Substitutions in a minibinder for a CBS domain-containing protein

The target, from a candidate division NC10 bacterium: MASTNAPSAGGGMNLGDLMNTKPVTVRPTETVAAAAKRMRDEGVGCVVVTNSTRKPIGILTDRDIVLAVVAEGRLPEATRVEEVMCRHVISGRPTHSLMDAAMKMAEASIRRLPIVDDQGRMVGLVSVDDLLVILITELSNISAAIAGPSKILTT

The starting binder, 87 residues long: DRRRIKRLFRRFHRLMKRFPKSKKLSKKLKKLVKAAFKLISAVLKVLSARDDDYDYEEGEKRRELRREAFRTMNKFFRNFEKRREEQ

Computed backbone of the complex, before any changes:
Amino acid sequence: MASTNAPSAGGGMNLGDLMNTKPVTVRPTETVAAAAKRMRDEGVGCVVVTNSTRKPIGILTDRDIVLAVVAEGRLPEATRVEEVMCRHVISGRPTHSLMDAAMKMAEASIRRLPIVDDQGRMVGLVSVDDLLVILITELSNISAAIAGPSKILTT
Amino acid sequence: DRRRIKRLFRRFHRLMKRFPKSKKLSKKLKKLVKAAFKLISAVLKVLSARDDDYDYEEGEKRRELRREAFRTMNKFFRNFEKRREEQ
Repeated sequence: MASTNAPSAGGGMNLGDLMNTKPVTVRPTETVAAAAKRMRDEGVGCVVVTNSTRKPIGILTDRDIVLAVVAEGRLPEATRVEEVMCRHVISGRPTHSLMDAAMKMAEASIRRLPIVDDQGRMVGLVSVDDLLVILITELSNISAAIAGPSKILTT
Repeated sequence: DRRRIKRLFRRFHRLMKRFPKSKKLSKKLKKLVKAAFKLISAVLKVLSARDDDYDYEEGEKRRELRREAFRTMNKFFRNFEKRREEQ
């Protein structure tokens, strides 16, 4: 059995270590008005839609509400989340690396990646902002290593 | 922001063309730099493929975070270029 637990250069932490473990969710049968209030109360612009077994089945953003509900003249109190949510959900695993998350998000053109367990249940969320925070830290360390070796390790 | 992302992509691509030519980096440091370039590429692609004005009230905090990330990328590029010029 080959071991793959050794950290790689520039990306030693996995998503289980980095993810937000208290993601804001809504049910598909909730109204858009309730989802908007959830976004306001939690201070988020995006919620993950989960089914009765906590599997992510959709993504709803404040922009979706503006464009698909308000701009279309629909009543937020009478429109269900499942009617307007994005159903194309891409997820990651806690054992995946930050690089795996960044590549998945880039390929799918998404800014938030639900993290699921072996049963497909949502256990966390990684956002592009999380990627930026870690990128700043990692690049600062590597940048210092590049600058330091140029004066010390000139062999 | 879109113009800054395009400028970062151009600088990134220029440096990537030259990365295999850097003979003064240790094997361990080359691995770190390669990982850094991969991360930068993925992050820039996420940022360039999306309009980021969907949450106006949090926009300034997000813009500041991105400005810091761009400054960090540019510092990384500058240090890498300086190391290579020592050849």

The site includes the target's helical stretches at Met99–Ala108 and Val128–Ala147, which face the binder's second and third helices. Beside them lies a more polar patch around the target's Thr61–Arg63 and Ser109–Arg112, near the loop joining those binder helices.

Every structure and binding verdict here comes from computation, not measurement. Each step alters the current lead, initially the starting binder, and is compared with it.

Q: What does V46N + L65H do?

A: The modelled interaction gets much weaker. Val46 lies against the target's Met105, Ala106 and Val128, and Leu65 against its Asp129, Leu132 and Val133. The variant has no reliable pose. Polar groups probably suit these largely greasy surfaces poorly, though either substitution could be responsible.

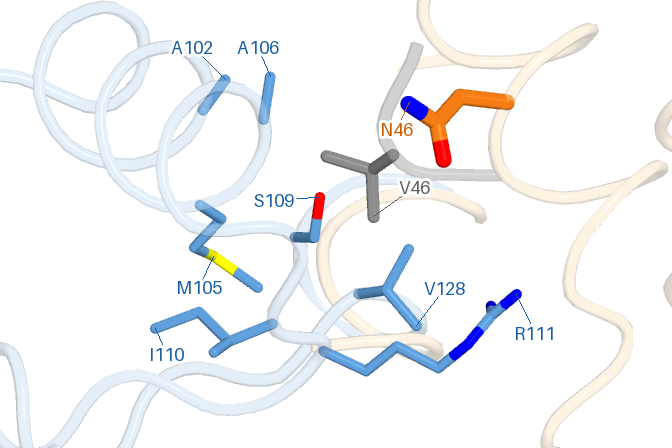
V46N overlaid on the earlier pose near Met105, Ala106 and Val128, with the old side chain gray, the new orange and target residues blue. Here and below, any dashes link polar atoms that lie close in one sampled model; a bond that most other predictions lack is treated as absent in the text.

Q: How does K75Y, on the third helix, fare?

A: Predicted affinity is essentially unchanged. Tyrosine rests against the target's Ser143, which lysine only grazes, but the binder's Phe76 and Asn79 lose their contacts with that serine. The trade appears even, and the current lead stays.

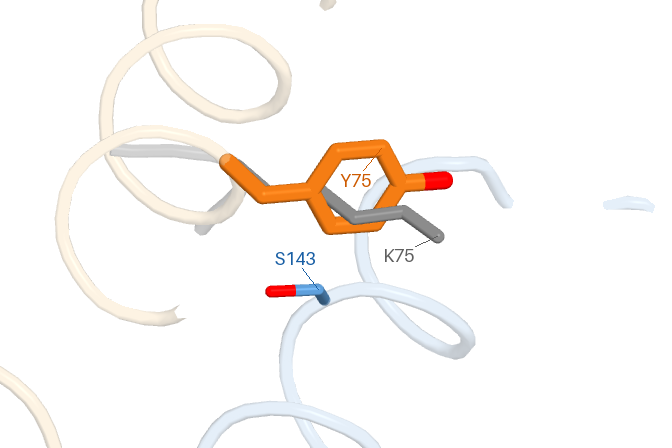
K75Y beside the target's Ser143.

Q: And next door, F76V?

A: It is expected to reduce affinity sharply. The phenylalanine ring spans the target's Leu139, Ile142, Ser143 and Ile146, and with valine no dependable pose emerges. A short hydrophobic side chain presumably cannot cover the same surface.

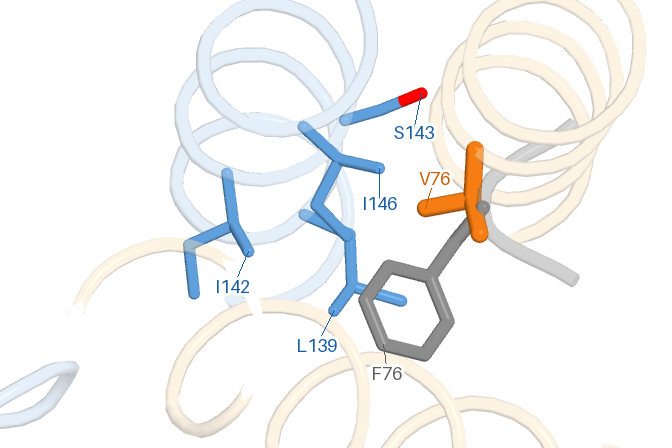
F76V overlaid on the earlier pose, with target Leu139, Ile142, Ser143 and Ile146.

Q: What comes of D52W + R83Y?

A: The modelled interaction holds about level, so neither is kept. In the loop, Trp52 meets the target's Arg63, whereas aspartate only brushes its Arg111. On the third helix, Tyr83 still touches the target's Ile146 but lacks arginine's backbone hydrogen bond and its reach to Pro149 and Ser150. Gains and losses may cancel.

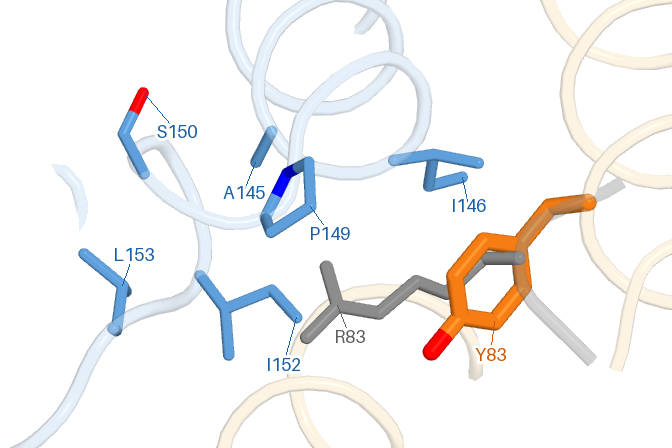
R83Y near the target's Ile146, Pro149 and Ser150.

Q: What about L32N, on the second helix?

A: No real change in affinity is predicted, and the current lead stands. Leucine scarcely reaches the target's Ile142, while asparagine settles against it. This position seems peripheral enough to accept a small polar group.

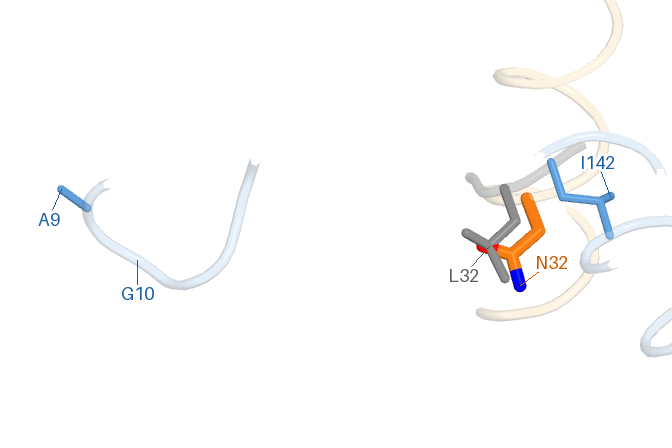
L32N beside the target's Ile142.

Q: What happens with A42V + D52R?

A: The modelled interaction gets stronger, and this becomes the current lead. Where Ala42 touches only the target's Ala102, valine also reaches Met99 and Met103, plausibly filling spare hydrophobic space. Arg52 forms a backbone-to-backbone hydrogen bond with the target's Ser109, and the binder's Asp53 and Tyr56 gain contacts with target Arg112 and Arg63, respectively. The benefit cannot be assigned to either substitution alone.

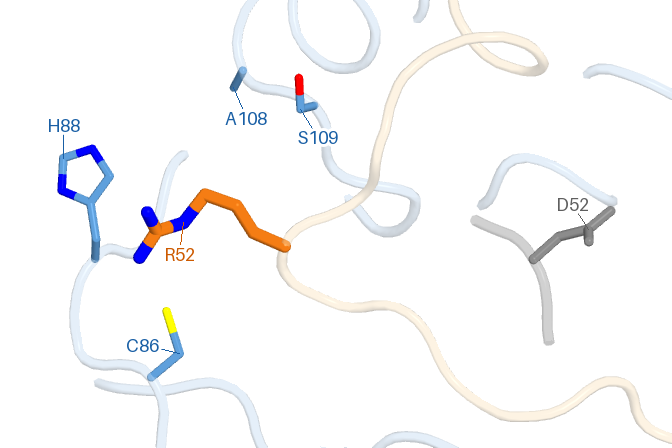
D52R, with the old binder overlaid on the new pose, near target His88, Ala108 and Ser109.

Q: How does D55N + F80A compare?

A: A large drop in affinity is predicted. The loop's Asp55 forms a salt bridge with the target's Arg112, while neutral asparagine holds no steady contact. The binder's Asp53 also loses its backbone bond to that arginine. Position 80 only skims the target's Ile146 either way, so the lost charge is the likelier cause, though the pair is not separated.

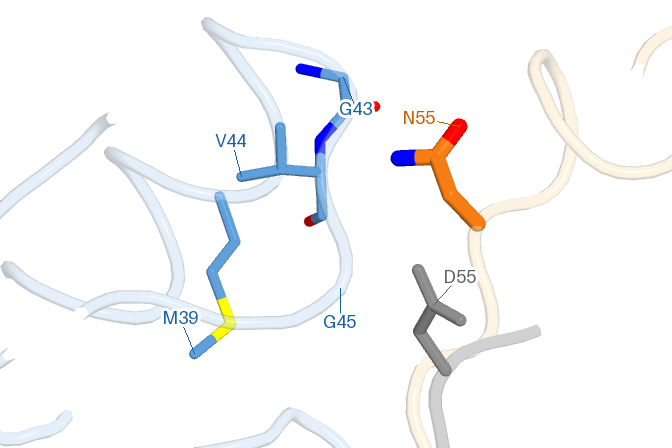
D55N, with the old binder overlaid on the new pose, near target Gly43, Val44 and Gly45.

Q: What is the effect of L32R?

A: It is expected to reduce affinity. Arginine keeps leucine's contact with the target's Ile142 and adds a salt bridge to Glu138. However, the binder's Ala36 leaves Ile142, and its Asp53 and Tyr54 lose contacts with target Arg112 and Arg111. The new ion pair may come at the cost of fit elsewhere.

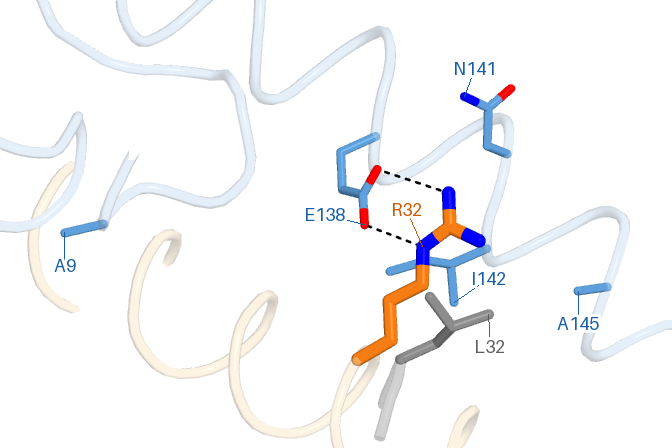
L32R with the target's Glu138 and Ile142.

Q: Where does L39M + L65Y leave the binder?

A: Its modelled interaction is far weaker. Met39 keeps the target's Met99 but exchanges Leu135 for Glu138 and Ile142. Tyr65 retains only the target's Val133, giving up Asp129 and Leu132. One or both leucines probably fit this hydrophobic surface in a way their replacements cannot.

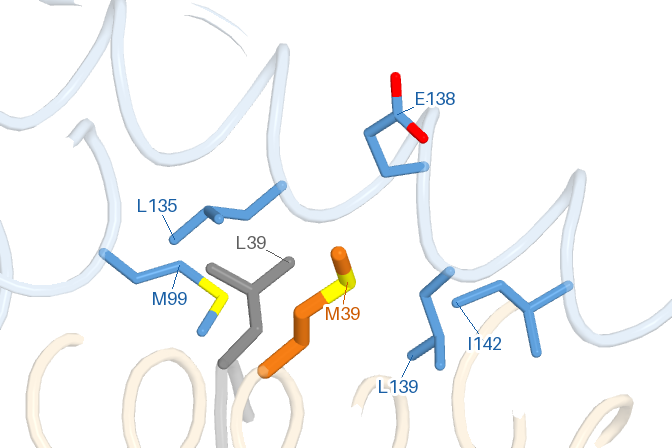
L39M among target Met99, Leu135, Glu138 and Ile142.

Q: What does Y54W + R62Q bring?

A: Predicted binding stays much the same, and the pair is set aside. Trp54 remains against the target's Arg63 but loses tyrosine's Arg111 contact and backbone bond to Thr61. Gln62 gives up a salt bridge to the target's Asp129 but also removes a positive charge near its Arg112, which may compensate.

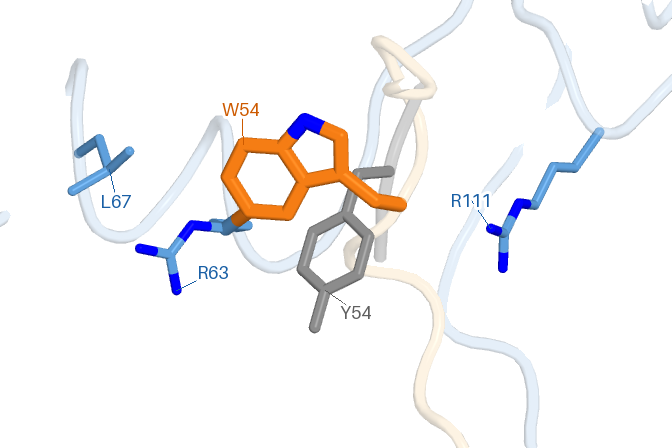
Y54W near the target's Arg63, Leu67 and Arg111.

Q: And R66A + A69S, both on the third helix?

A: The modelled interaction weakens greatly, leaving no trustworthy pose. Removing Arg66 should ease repulsion from the target's Arg111, but Ser69 puts a hydroxyl where alanine meets the target's Ile136. That polar mismatch is a plausible cause, although Arg66 could have a role its contacts do not reveal.

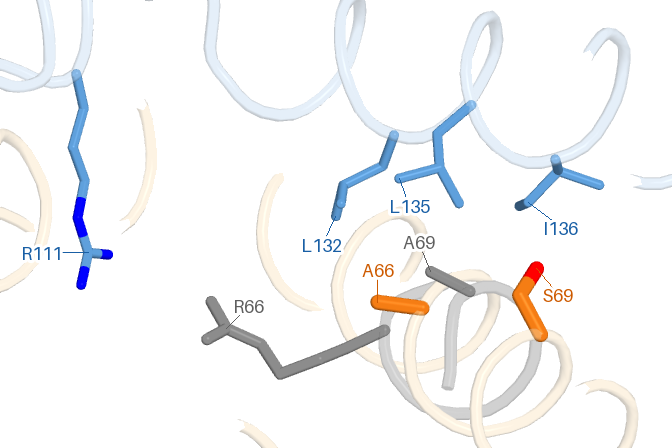
R66A + A69S overlaid on the earlier pose, with target Arg111, Leu132 and Ile136.

Q: What follows from V42T + D53S?

A: Affinity is expected to fall. Thr42 preserves valine's contacts, though with a more polar surface. Asp53 nestles against the target's Ile110 and Arg111 and hydrogen-bonds to the backbone of Arg111 and Arg112, whereas serine merely grazes its Thr61. Losing that anchor probably matters, but threonine may contribute.

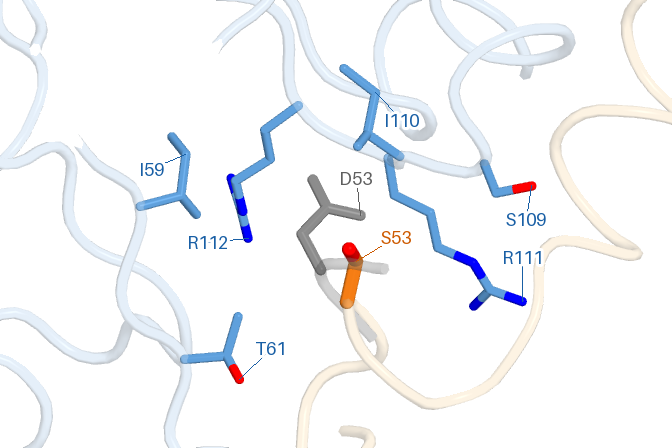
D53S near target Thr61, Ile110, Arg111 and Arg112.

Q: How does V42D do?

A: The modelled interaction gets weaker. Aspartate touches the target's Ala102 and Ala106 but loses Met99 and Met103, and several binder loop contacts disappear. A carboxylate is likely costly to bury in this nonpolar patch.

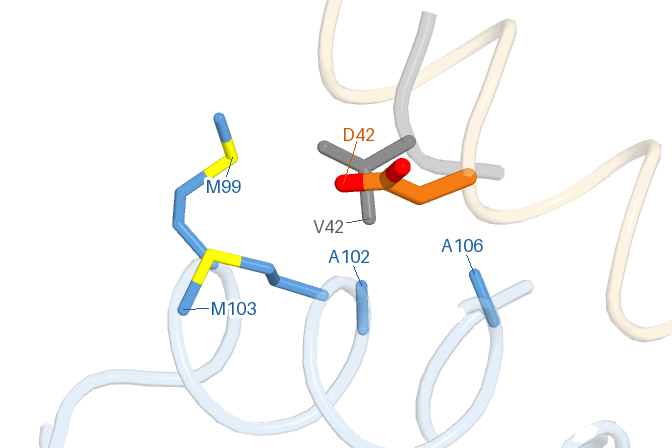
V42D with target Met99, Ala102, Met103 and Ala106.

Q: What about D53L?

A: This substitution is expected to reduce affinity. Leucine leans on the target's Thr61, and aspartate's hydrogen bonds vanish, as does the salt bridge from binder Asp51 to target Arg111. Taken with the serine variant, this suggests that the carboxylate helps fasten the loop.

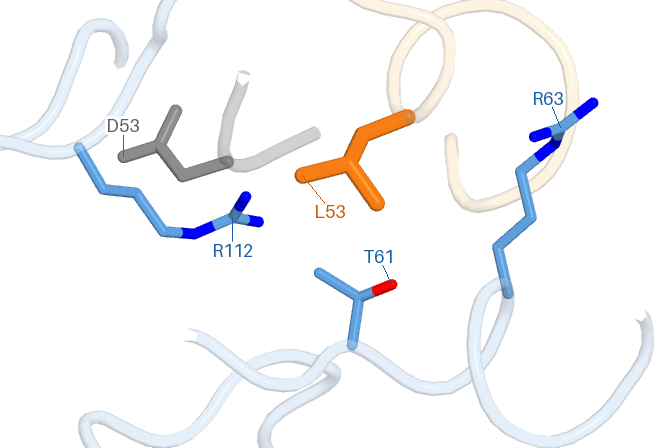
D53L, with the old binder overlaid on the new pose, near target Thr61, Arg63 and Arg112.

Q: What does A69V change?

A: It is expected to enhance affinity, and it joins the current lead. Valine, like alanine, sits against the target's Ile136, probably more snugly. The binder's Leu39 gains target Glu138 and Leu139, and its Val43 gains Leu132, while binder Leu29, Val42 and Val46 lose some contact. The helices appear to resettle around the larger nonpolar group.

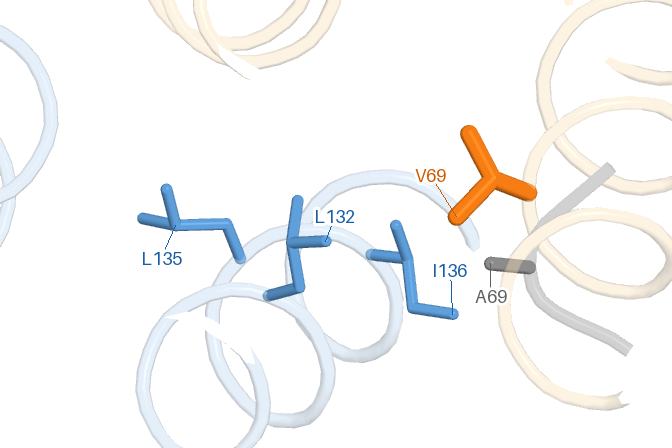
A69V beside target Leu132, Leu135 and Ile136.

Q: How does I40A + A49Q turn out?

A: The modelled interaction becomes much weaker. Gln49 adds hydrogen bonds with the target's Ala106 and Arg111. Ala40, however, meets target Leu135 in place of isoleucine's partner Leu139, and the binder's Leu29 and Ala36 lose target Ile146 and Ile142. Lost hydrophobic bulk may outweigh the new bonds, though neither substitution is tested alone.

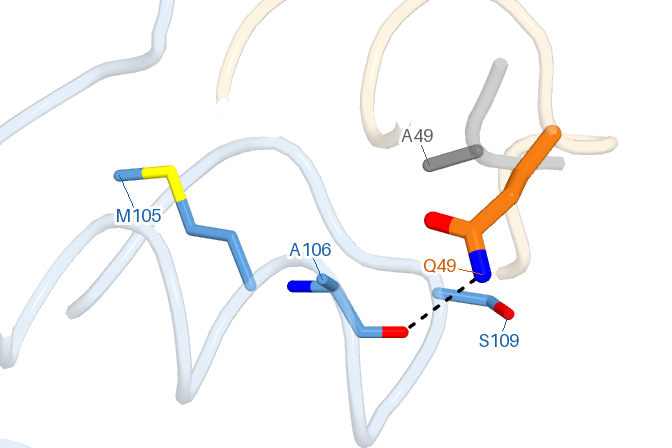
A49Q near target Met105, Ala106 and Ser109.

The best design overall carries A42V + D52R + A69V, with a confidently modelled interface and predicted binding far stronger than at the start.

Its sequence: DRRRIKRLFRRFHRLMKRFPKSKKLSKKLKKLVKAAFKLISVVLKVLSARDRDYDYEEGEKRRELRREVFRTMNKFFRNFEKRREEQ

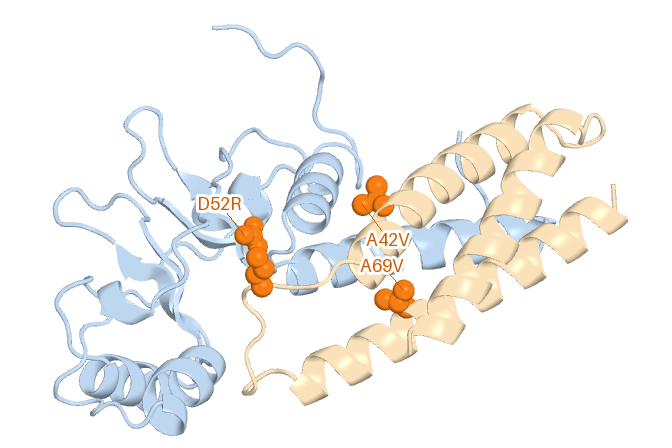
The final complex, with the target pale blue, the binder pale orange and side chains that differ from the start as orange spheres.

Q: What does this target want from a binder?

A: The predictions favor well-fitted hydrophobic side chains against the target's helices. The clearest cases are a large ring at binder position 76, over target Leu139 and Ile146, valine at 69 against Ile136, and a nonpolar residue at 42 by Met99. The binder's Leu39, Ile40, Val46 and Leu65 also seem worth preserving, though that evidence comes from paired substitutions.

In the binder's loop, the predictions favor Asp53 for backbone hydrogen bonds and probably Asp55 for its salt bridge, both at the target's Arg111–Arg112 segment. Arg52 accompanies a predicted gain but is never tested alone. Binder positions 54, 62, 75 and 83 appear more tolerant, and 32 accepts asparagine but does worse with arginine.

The changes to avoid are shrinking the large hydrophobic anchors, placing polar or charged groups among them, and removing the loop's anchoring aspartates. An extra salt bridge or hydrogen bond is no guarantee of stronger predicted binding when existing contacts are lost.